Q: What is the target, and where is the site?

A: It is a stonustoxin subunit alpha-like protein from Clupeocephala, possibly just one domain of it. The site lies mostly on beta strands, with some loop residues.

Q: The binder is a nanobody, and these are the starting sequences.

Target: SHQFTFDPNTVNKHIHLSERNRLATYTDTVQRYPDHPDRFDVYYQVLCGESVHGCCYWEVECNGDVGISVSYKHISRKGTDTKCLFGYNDQSWSLFCSSSRYSFRNNDMETDLPVFSRYSRIGVYVDHKAGTLSFYGVSDTMTLIQRVQTTFTQPLYPGFRLYSGSTVKLCDLTI

Nanobody: EVQLVESGGGLVQAGGSLRLSCVASGIDIDDHLMAWYRQPPGNERDWVATIVFERIWYADSVKGRFTVSRDNAKNTLYLQMNSLEPEDTATYYCWDHSTQIWGQGTLVTVSS

The predicted pose of the binder on its target:
Amino acid sequence: SHQFTFDPNTVNKHIHLSERNRLATYTDTVQRYPDHPDRFDVYYQVLCGESVHGCCYWEVECNGDVGISVSYKHISRKGTDTKCLFGYNDQSWSLFCSSSRYSFRNNDMETDLPVFSRYSRIGVYVDHKAGTLSFYGVSDTMTLIQRVQTTFTQPLYPGFRLYSGSTVKLCDLTI
Amino acid sequence: EVQLVESGGGLVQAGGSLRLSCVASGIDIDDHLMAWYRQPPGNERDWVATIVFERIWYADSVKGRFTVSRDNAKNTLYLQMNSLEPEDTATYYCWDHSTQIWGQGTLVTVSS
């Protein structure tokens, strides 16, 4: 199994990291993070510090509106344009999760997804060699939300966008 | 090329047990998301169970009776089926998520 943690060098200043960098919480209050070339300055986003190797599966617990993503490391960090925003460029793939809808976005092409049960826990599976990325709603059962077939040419990192009032927790699956 | 081959099906009386095997080639099953499905006669395929690393899920209809396991040395996925009921009669398939490949299936018939 794979363990991911949020990278404190990438986190936007409106996101508080806690629980050994496994819980990300949106805050209205600017957090005291040092300036860093890898920090997202504009969008409320964070990357994990660990890359996806081969096949990986991880789960996140979400409250509020969030984006659950994978991204190449070299995604832009500082601008106000879409090159920095998960799903709005060819460097990133993102599932938007809200109380009313799910949608998937890559390269600024959005796919609205059929309405189904609201999930607080989302599973993500990547097979880097095969170019497979899948999102699942996780409860007593496991329900496919979206499968994506593409080609991955660089290491992938889990990434997250937080909206006002939201939280994302990286679940510990090793117990 | 990826290949999945199921075996272990057969005729069994209600209350009995069977163990199905799915031998994989072309992938290492220990890190793949894989599933068992079944297709009852004249019906659509129904999900039975999914395994990815240490996470396993079961359909409500089989919880407590069926168990999924792996033998990584043999690159084999297993489905242990206990307390079989006539409603478990179906062709059982294993499936690999990454490749979308299905096995050819193994028939299980449970007589009353």
């Amino acid at each position: 199994s794979h363990q991911f943690t949020f990278d404190p060098n990438t986190v936007n200043k409106h996101i508080h990291l806690s629980e050994r960098n496994r819980l990300a919480t949106y805050t209205d209050t600017v957090q005291r993070y040092p300036d860093h070339p890898d920090r997202f300055d504009v969008y409320y986003q964070v990357l994990c510090g660990e890359s996806v190797h081969g096949c990986c599966y991880w789960e996140v617990e979400c409250n509020g509106d969030v984006g659950i993503s994978v991204s190449y490391k070299h995604i832009s960090r500082k601008g106000t344009d879409t090159k920095c925003l998960f799903g709005y460029n060819d460097q990133s793939w993102s599932l938007f999760c809200s109380s009313s809808r799910y949608s998937f976005r890559n390269n600024d092409m959005e796919t609205d997804l059929p309405v189904f049960s609201r999930y607080s826990r989302i599973g993500v599976y990547v097979d880097h060699k095969a170019g497979t990325l899948s999102f699942y709603g996780v409860s007593d059962t496991m329900t496919l939300i979206q499968r994506v077939q593409t080609t991955f040419t660089q290491p992938l990192y889990p990434g997250f966008r937080l909206y006002s009032g939201s939280t994302v927790k990286l679940c510990d699956l090793t117990i | 090329e990826v290949q999945l081959v199921e075996s272990g099906g057969g005729l069994v009386q209600a209350g009995g047990s069977l163990r199905l095997s799915c031998v994989a080639s072309g992938i290492d099953i220990d890190d793949h998301l894989m599933a068992w499905y079944r297709q009852p006669p004249g019906n659509e395929r129904d999900w039975v169970a999914t395994i990815v690393f240490e996470r396993i899920w079961y359909a409500d209809s089989v919880k407590g009776r069926f168990t999924v396991s792996r033998d990584n040395a043999k690159n084999t996925l297993y489905l242990q089926m206990n307390s079989l009921e006539p409603e478990d009669t179906a062709t059982y398939y294993c499936w690999d998520h990454s490749t979308q490949i299905w096995g050819q299936g193994t028939l299980v018939t449970v007589s009353s």

How should I read the results?

A: Every structure and every change in binding here is predicted, not measured. Numbering runs sequentially along each chain, without an antibody scheme. All edits are in the binder, and each mutant is made from and compared with the baseline, the best design so far.

Q: What does V to W at position 52, in CDR2, do?

A: That mutant is a far poorer predicted binder. Valine rests against the target's Y57 and Y125, whereas tryptophan leaves the binder with no reliable placement. Its double ring is probably too large for the space.

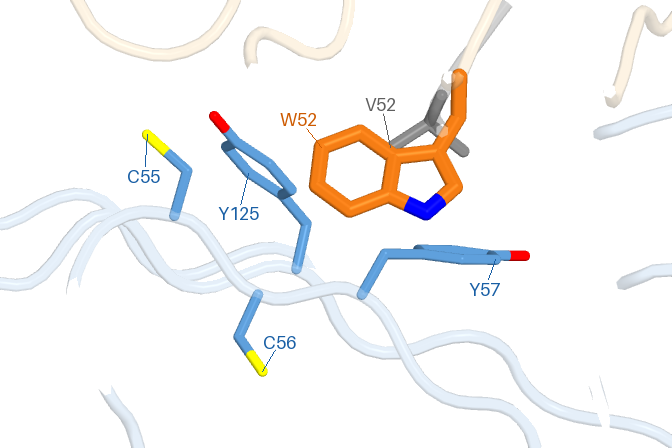
V to W at position 52 near target C55, Y57 and Y125, with the old side chain gray, the new one orange and target residues blue. In every panel, a dashed line is a polar contact in that particular model; the description keeps to bonds found in a majority of the models.

Q: And V to I at position 52?

A: It is a poorer predicted binder. Isoleucine touches both tyrosines, but binder D31 loses its backbone hydrogen bond to target Y125, and binder F53 leaves target C56. Even one extra carbon may displace the neighboring loops.

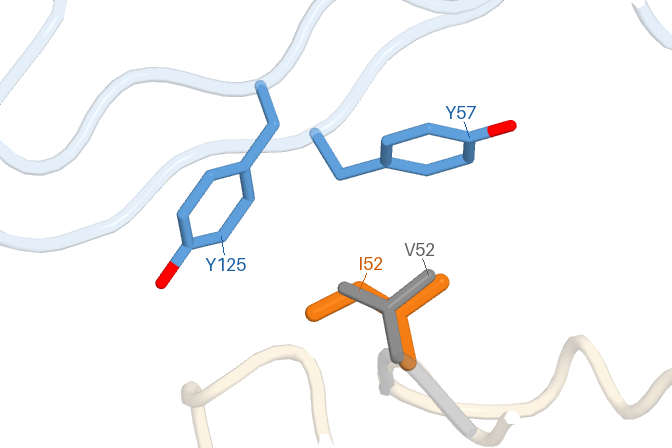
V to I at position 52, beside target Y57 and Y125.

Q: What about V to L at position 52?

A: This is a much poorer predicted binder. Valine's fit against the two tyrosines gives way to an uncertain pose. Leucine is just as hydrophobic, so size and shape seem to be the issue, and valine stays.

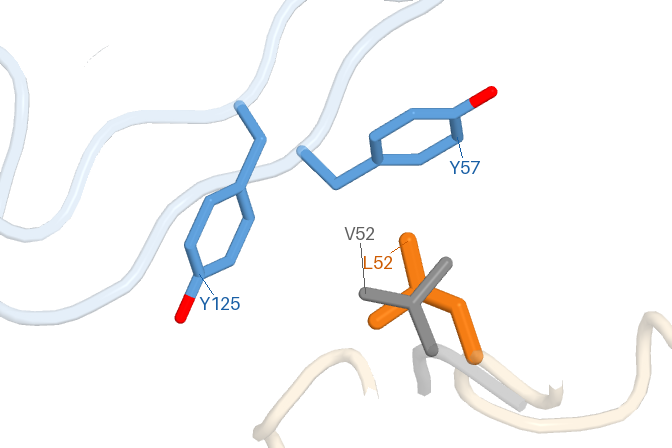
V to L at position 52, with target Y57 and Y125.

Q: How does D to S at position 31, in CDR1, fare?

A: The mutant is a better predicted binder and becomes the baseline. Like aspartate, serine touches target C55 and makes a backbone hydrogen bond to target Y125, while binder F53 loses contact with target H2. These contacts don't explain the gain, though a small neutral residue may cost less to shield from water.

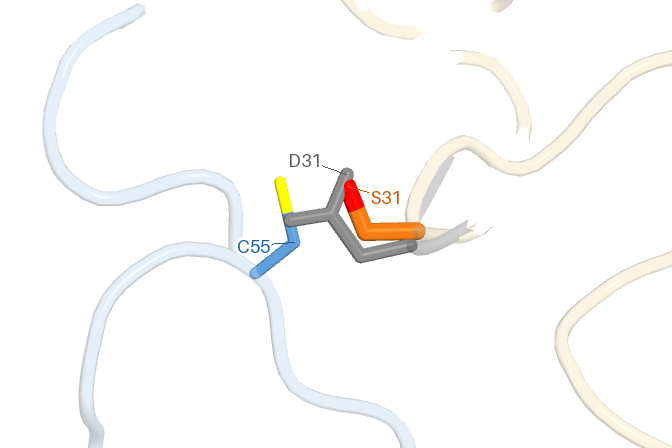
D to S at position 31, next to target C55.

Q: What comes of W to F at position 57, in CDR2, with H to E at position 97, in CDR3?

A: The result is a better predicted binder, and both edits are carried forward. Phenylalanine keeps tryptophan's contacts with target V138, T141 and M142, but not target Y57. Glutamate preserves histidine's packing and its hydrogen bonds to target S134 and Y136, adding a salt bridge to target R147.

Binder L33 now reaches target M142 and binder W95 meets target R147, although binder S31 and S98 lose backbone hydrogen bonds. The new charge pair plausibly helps, but neither edit can take the credit alone.

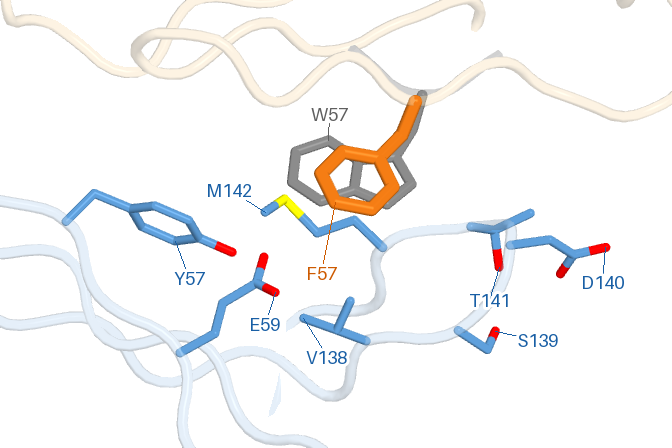
W to F at position 57, near target Y57, V138, T141 and M142.

Q: What happens with L to R at position 33, in CDR1?

A: It is a far poorer predicted binder. Leucine lies against target Y125, Y136 and M142, with a backbone hydrogen bond to that Y125. Arginine yields no dependable complex, perhaps because a long, charged side chain suits this hydrophobic patch badly.

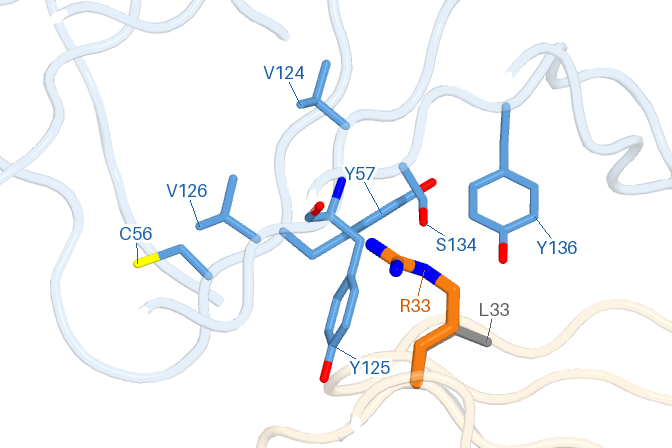
L to R at position 33, laid onto the baseline's pose near target Y57, Y125 and Y136.

Q: And F to N at position 57 together with S to D at position 98, in CDR3?

A: This mutant is a much poorer predicted binder, with no settled pose. Asparagine removes the ring covering target V138, T141 and M142. Serine hydrogen bonds to target Y125 and D127, so aspartate would put one acid beside another. Either edit could be responsible.

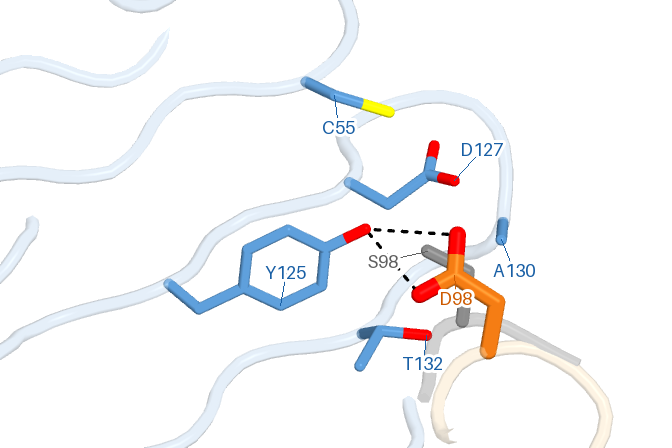
S to D at position 98, near target Y125, D127 and T132.

Q: How about L to I at position 33?

A: That is a far poorer predicted binder. Isoleucine touches the same target residues but loses the backbone hydrogen bond to Y125. Binder S31 and S98 regain backbone bonds and V52 reaches target M142, while binder T50, R55 and W95 each lose packing. Branching closer to the backbone may shift how the whole interface sits.

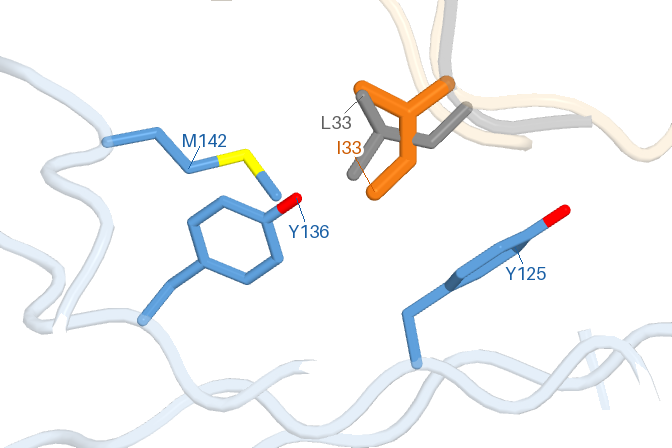
L to I at position 33, with target Y125, Y136 and M142.

Q: What of F to D at position 53, in CDR2, plus S to T at position 98?

A: The combination is a much poorer predicted binder. Phenylalanine spans target S1, C55, C56 and Y57, of which aspartate keeps only S1. Threonine retains the hydrogen bonds to target Y125 and D127 but drops serine's backbone bond to target T132. This mutant cannot separate the two losses.

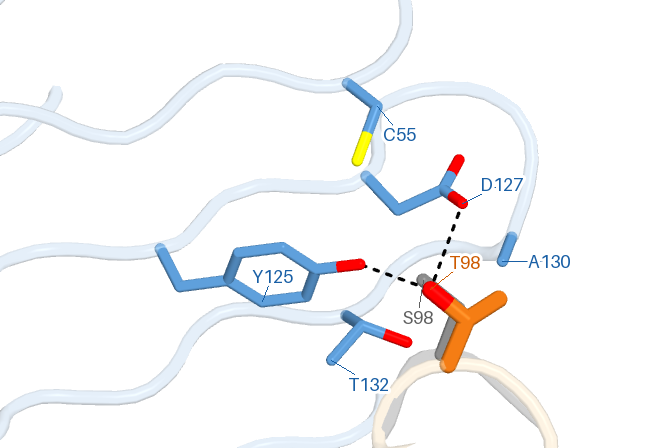
S to T at position 98, beside target Y125, D127 and T132.

Q: And F to D at position 53 alone?

A: It too is a far poorer predicted binder, and its placement is uncertain. This edit is therefore damaging by itself, presumably because a small acid cannot replace a ring lying against the target's cysteines and Y57.

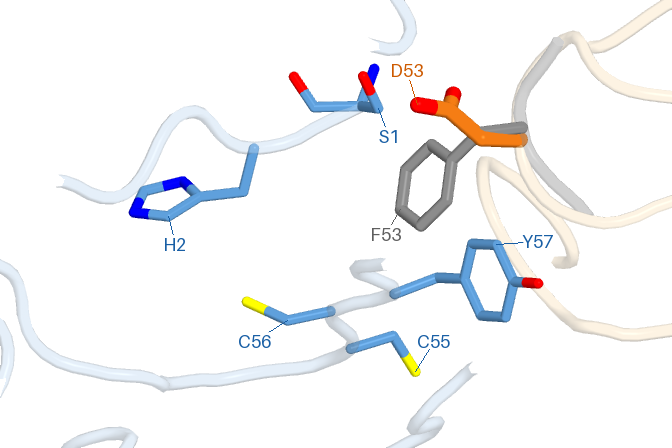
F to D at position 53, laid onto the baseline's pose near target S1, C55, C56 and Y57.

Q: What does R to Y at position 55, in CDR2, give?

A: The mutant is a much poorer predicted binder. Arginine touches target Y57 and L173 and forms a salt bridge with target E59, despite the target's positive R121 nearby. Tyrosine gives no convincing pose, which suggests the salt bridge or arginine's flexible reach outweighs that repulsion.

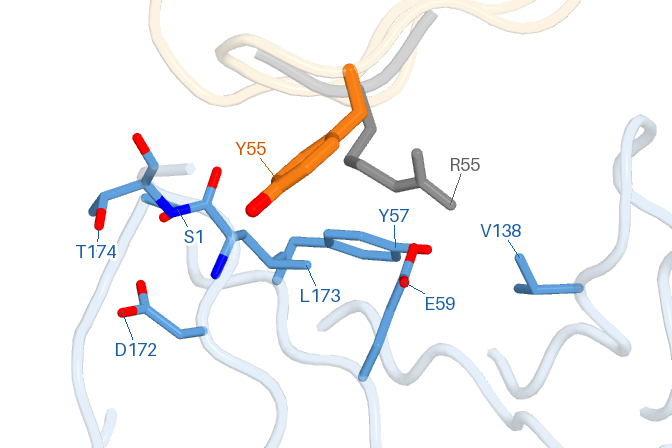
R to Y at position 55, laid onto the baseline's pose near target Y57, E59 and L173.

Q: How does F to Y at position 57 compare?

A: It is about as good a predicted binder, and the baseline keeps phenylalanine. Tyrosine holds target V138 and M142, loses T141 and hydrogen bonds to target E59, while binder R55 loses its salt bridge to that glutamate. Other contacts come and go, and the trades appear to cancel.

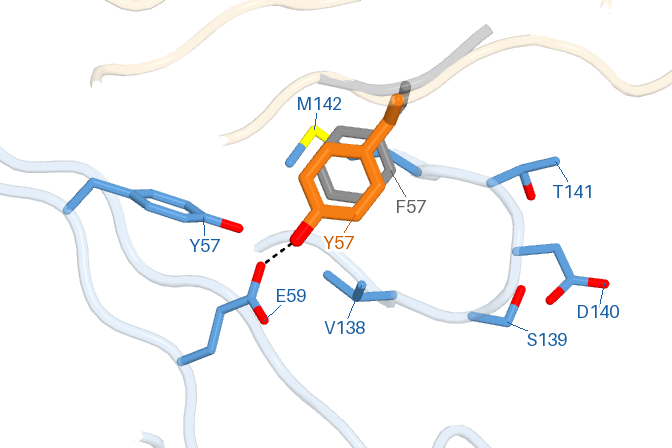
F to Y at position 57, near target E59, V138, T141 and M142.

Q: What about F to W at position 57 with S to T at position 98?

A: This is a poorer predicted binder. Tryptophan adds contact with target Y57, but binder L33 leaves target M142, and threonine again lacks the backbone bond to target T132. Extra bulk at either position might be the cause.

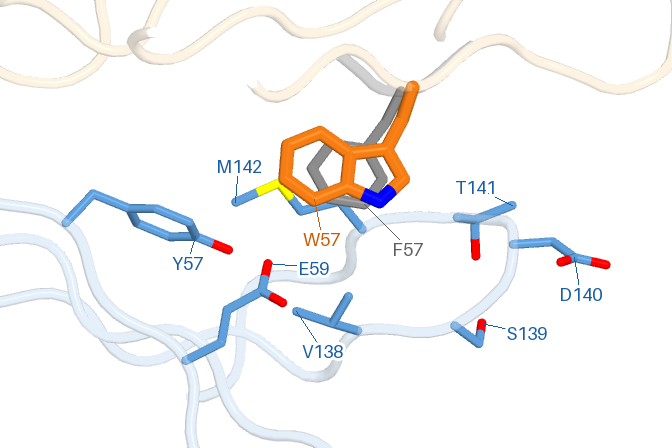
F to W at position 57, with target Y57, V138, T141 and M142.

Q: And S to R at position 98?

A: It is a far poorer predicted binder. Arginine could in principle pair with target D127, yet no reliable pose emerges. Serine's hydrogen bonds to target Y125, D127 and T132 probably depend on a close approach that a long side chain prevents.

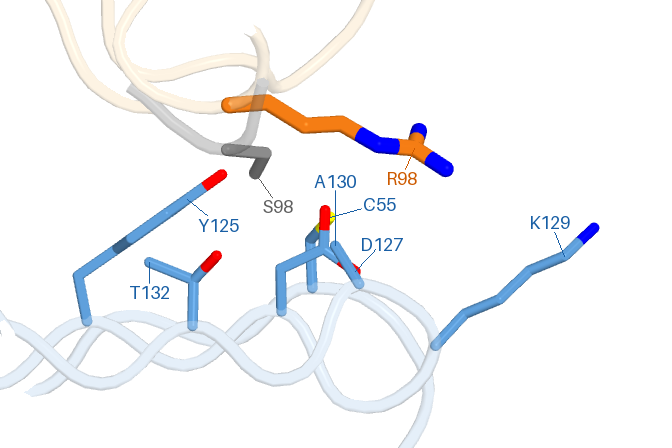
S to R at position 98, near target Y125, D127, K129 and T132.

Q: What is the effect of I to K at position 56, in CDR2?

A: The mutant is a better predicted binder and becomes the baseline. Neither residue touches the target steadily, so direct contacts don't explain it. Binder D60 is no longer close to the like-charged target D140, hinting at an indirect electrostatic benefit.

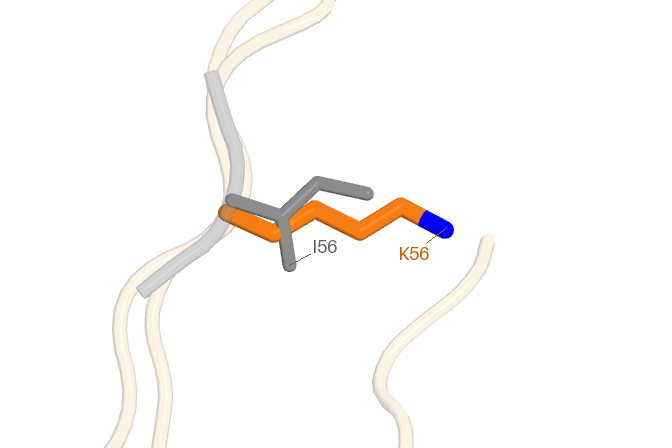
I to K at position 56, with no target residue close enough to draw.

Q: How does F to L at position 57 turn out?

A: That mutant is a much poorer predicted binder. Leucine keeps target M142 but loses V138 and T141. Binder R55 also leaves target L173, and binder D60 is back near target D140. The patch seems to need the breadth of an aromatic ring.

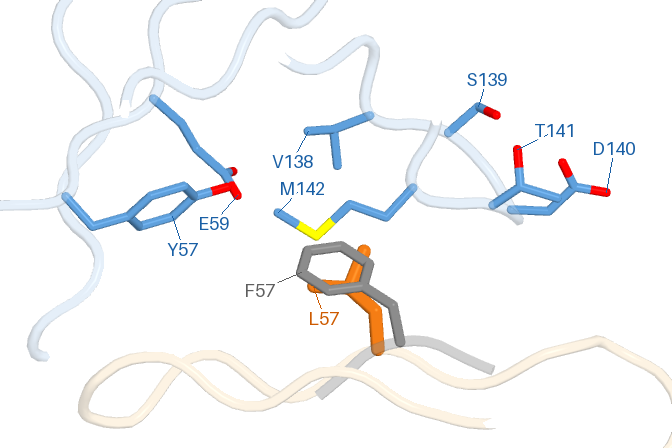
F to L at position 57, beside target V138, T141 and M142.

Q: And T to N at position 50, in CDR2?

A: It is a poorer predicted binder. Both residues touch target M142. Binder H32 gains contact with target C55 and binder K63 bonds to the backbone of target D140, but binder D60 again approaches that acid. The repulsion, or a more polar group against methionine, may outweigh the gains.

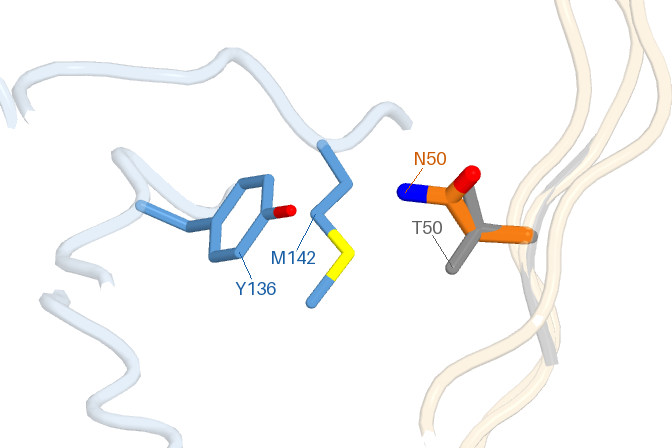
T to N at position 50, with target Y136 and M142.

Q: Which design is best overall?

A: It carries D to S at position 31, I to K at position 56, W to F at position 57 and H to E at position 97. It is a far better predicted binder than the starting nanobody, with a confidently modelled interface.

Its sequence is: EVQLVESGGGLVQAGGSLRLSCVASGIDIDSHLMAWYRQPPGNERDWVATIVFERKFYADSVKGRFTVSRDNAKNTLYLQMNSLEPEDTATYYCWDESTQIWGQGTLVTVSS

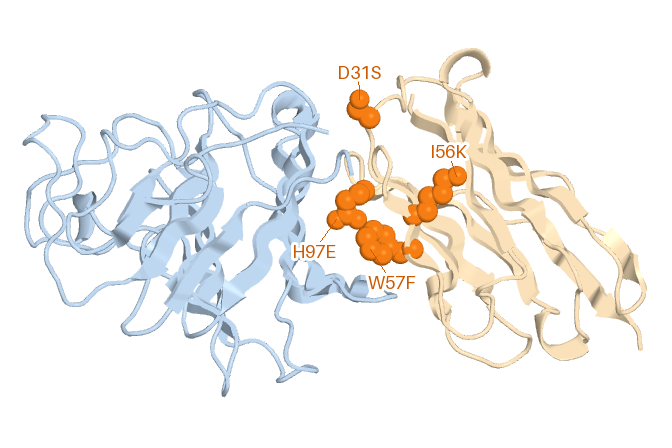
The whole final complex, with the target pale blue, the binder pale orange and side chains that differ from the start as orange spheres.

Q: What does this target want from a binder?

A: The predictions favor closely fitted hydrophobic side chains over the target's Y57, Y125, Y136 and M142, supplied by binder L33, V52 and F53. They favor phenylalanine or tyrosine at binder position 57, against target V138 and M142, and threonine over asparagine at 50.

Around that core they favor matched polar partners: binder R55 for target E59, a small serine at 98 for target Y125 and D127, and E97 for target S134, Y136 and R147, though its benefit appears only in a paired edit. Serine at 31 and lysine at 56 are also preferred.

They argue against enlarging binder positions 52 or 98, changing the branching at 33, putting charge at 33 or 53, and giving up the ring at 57 or the arginine at 55.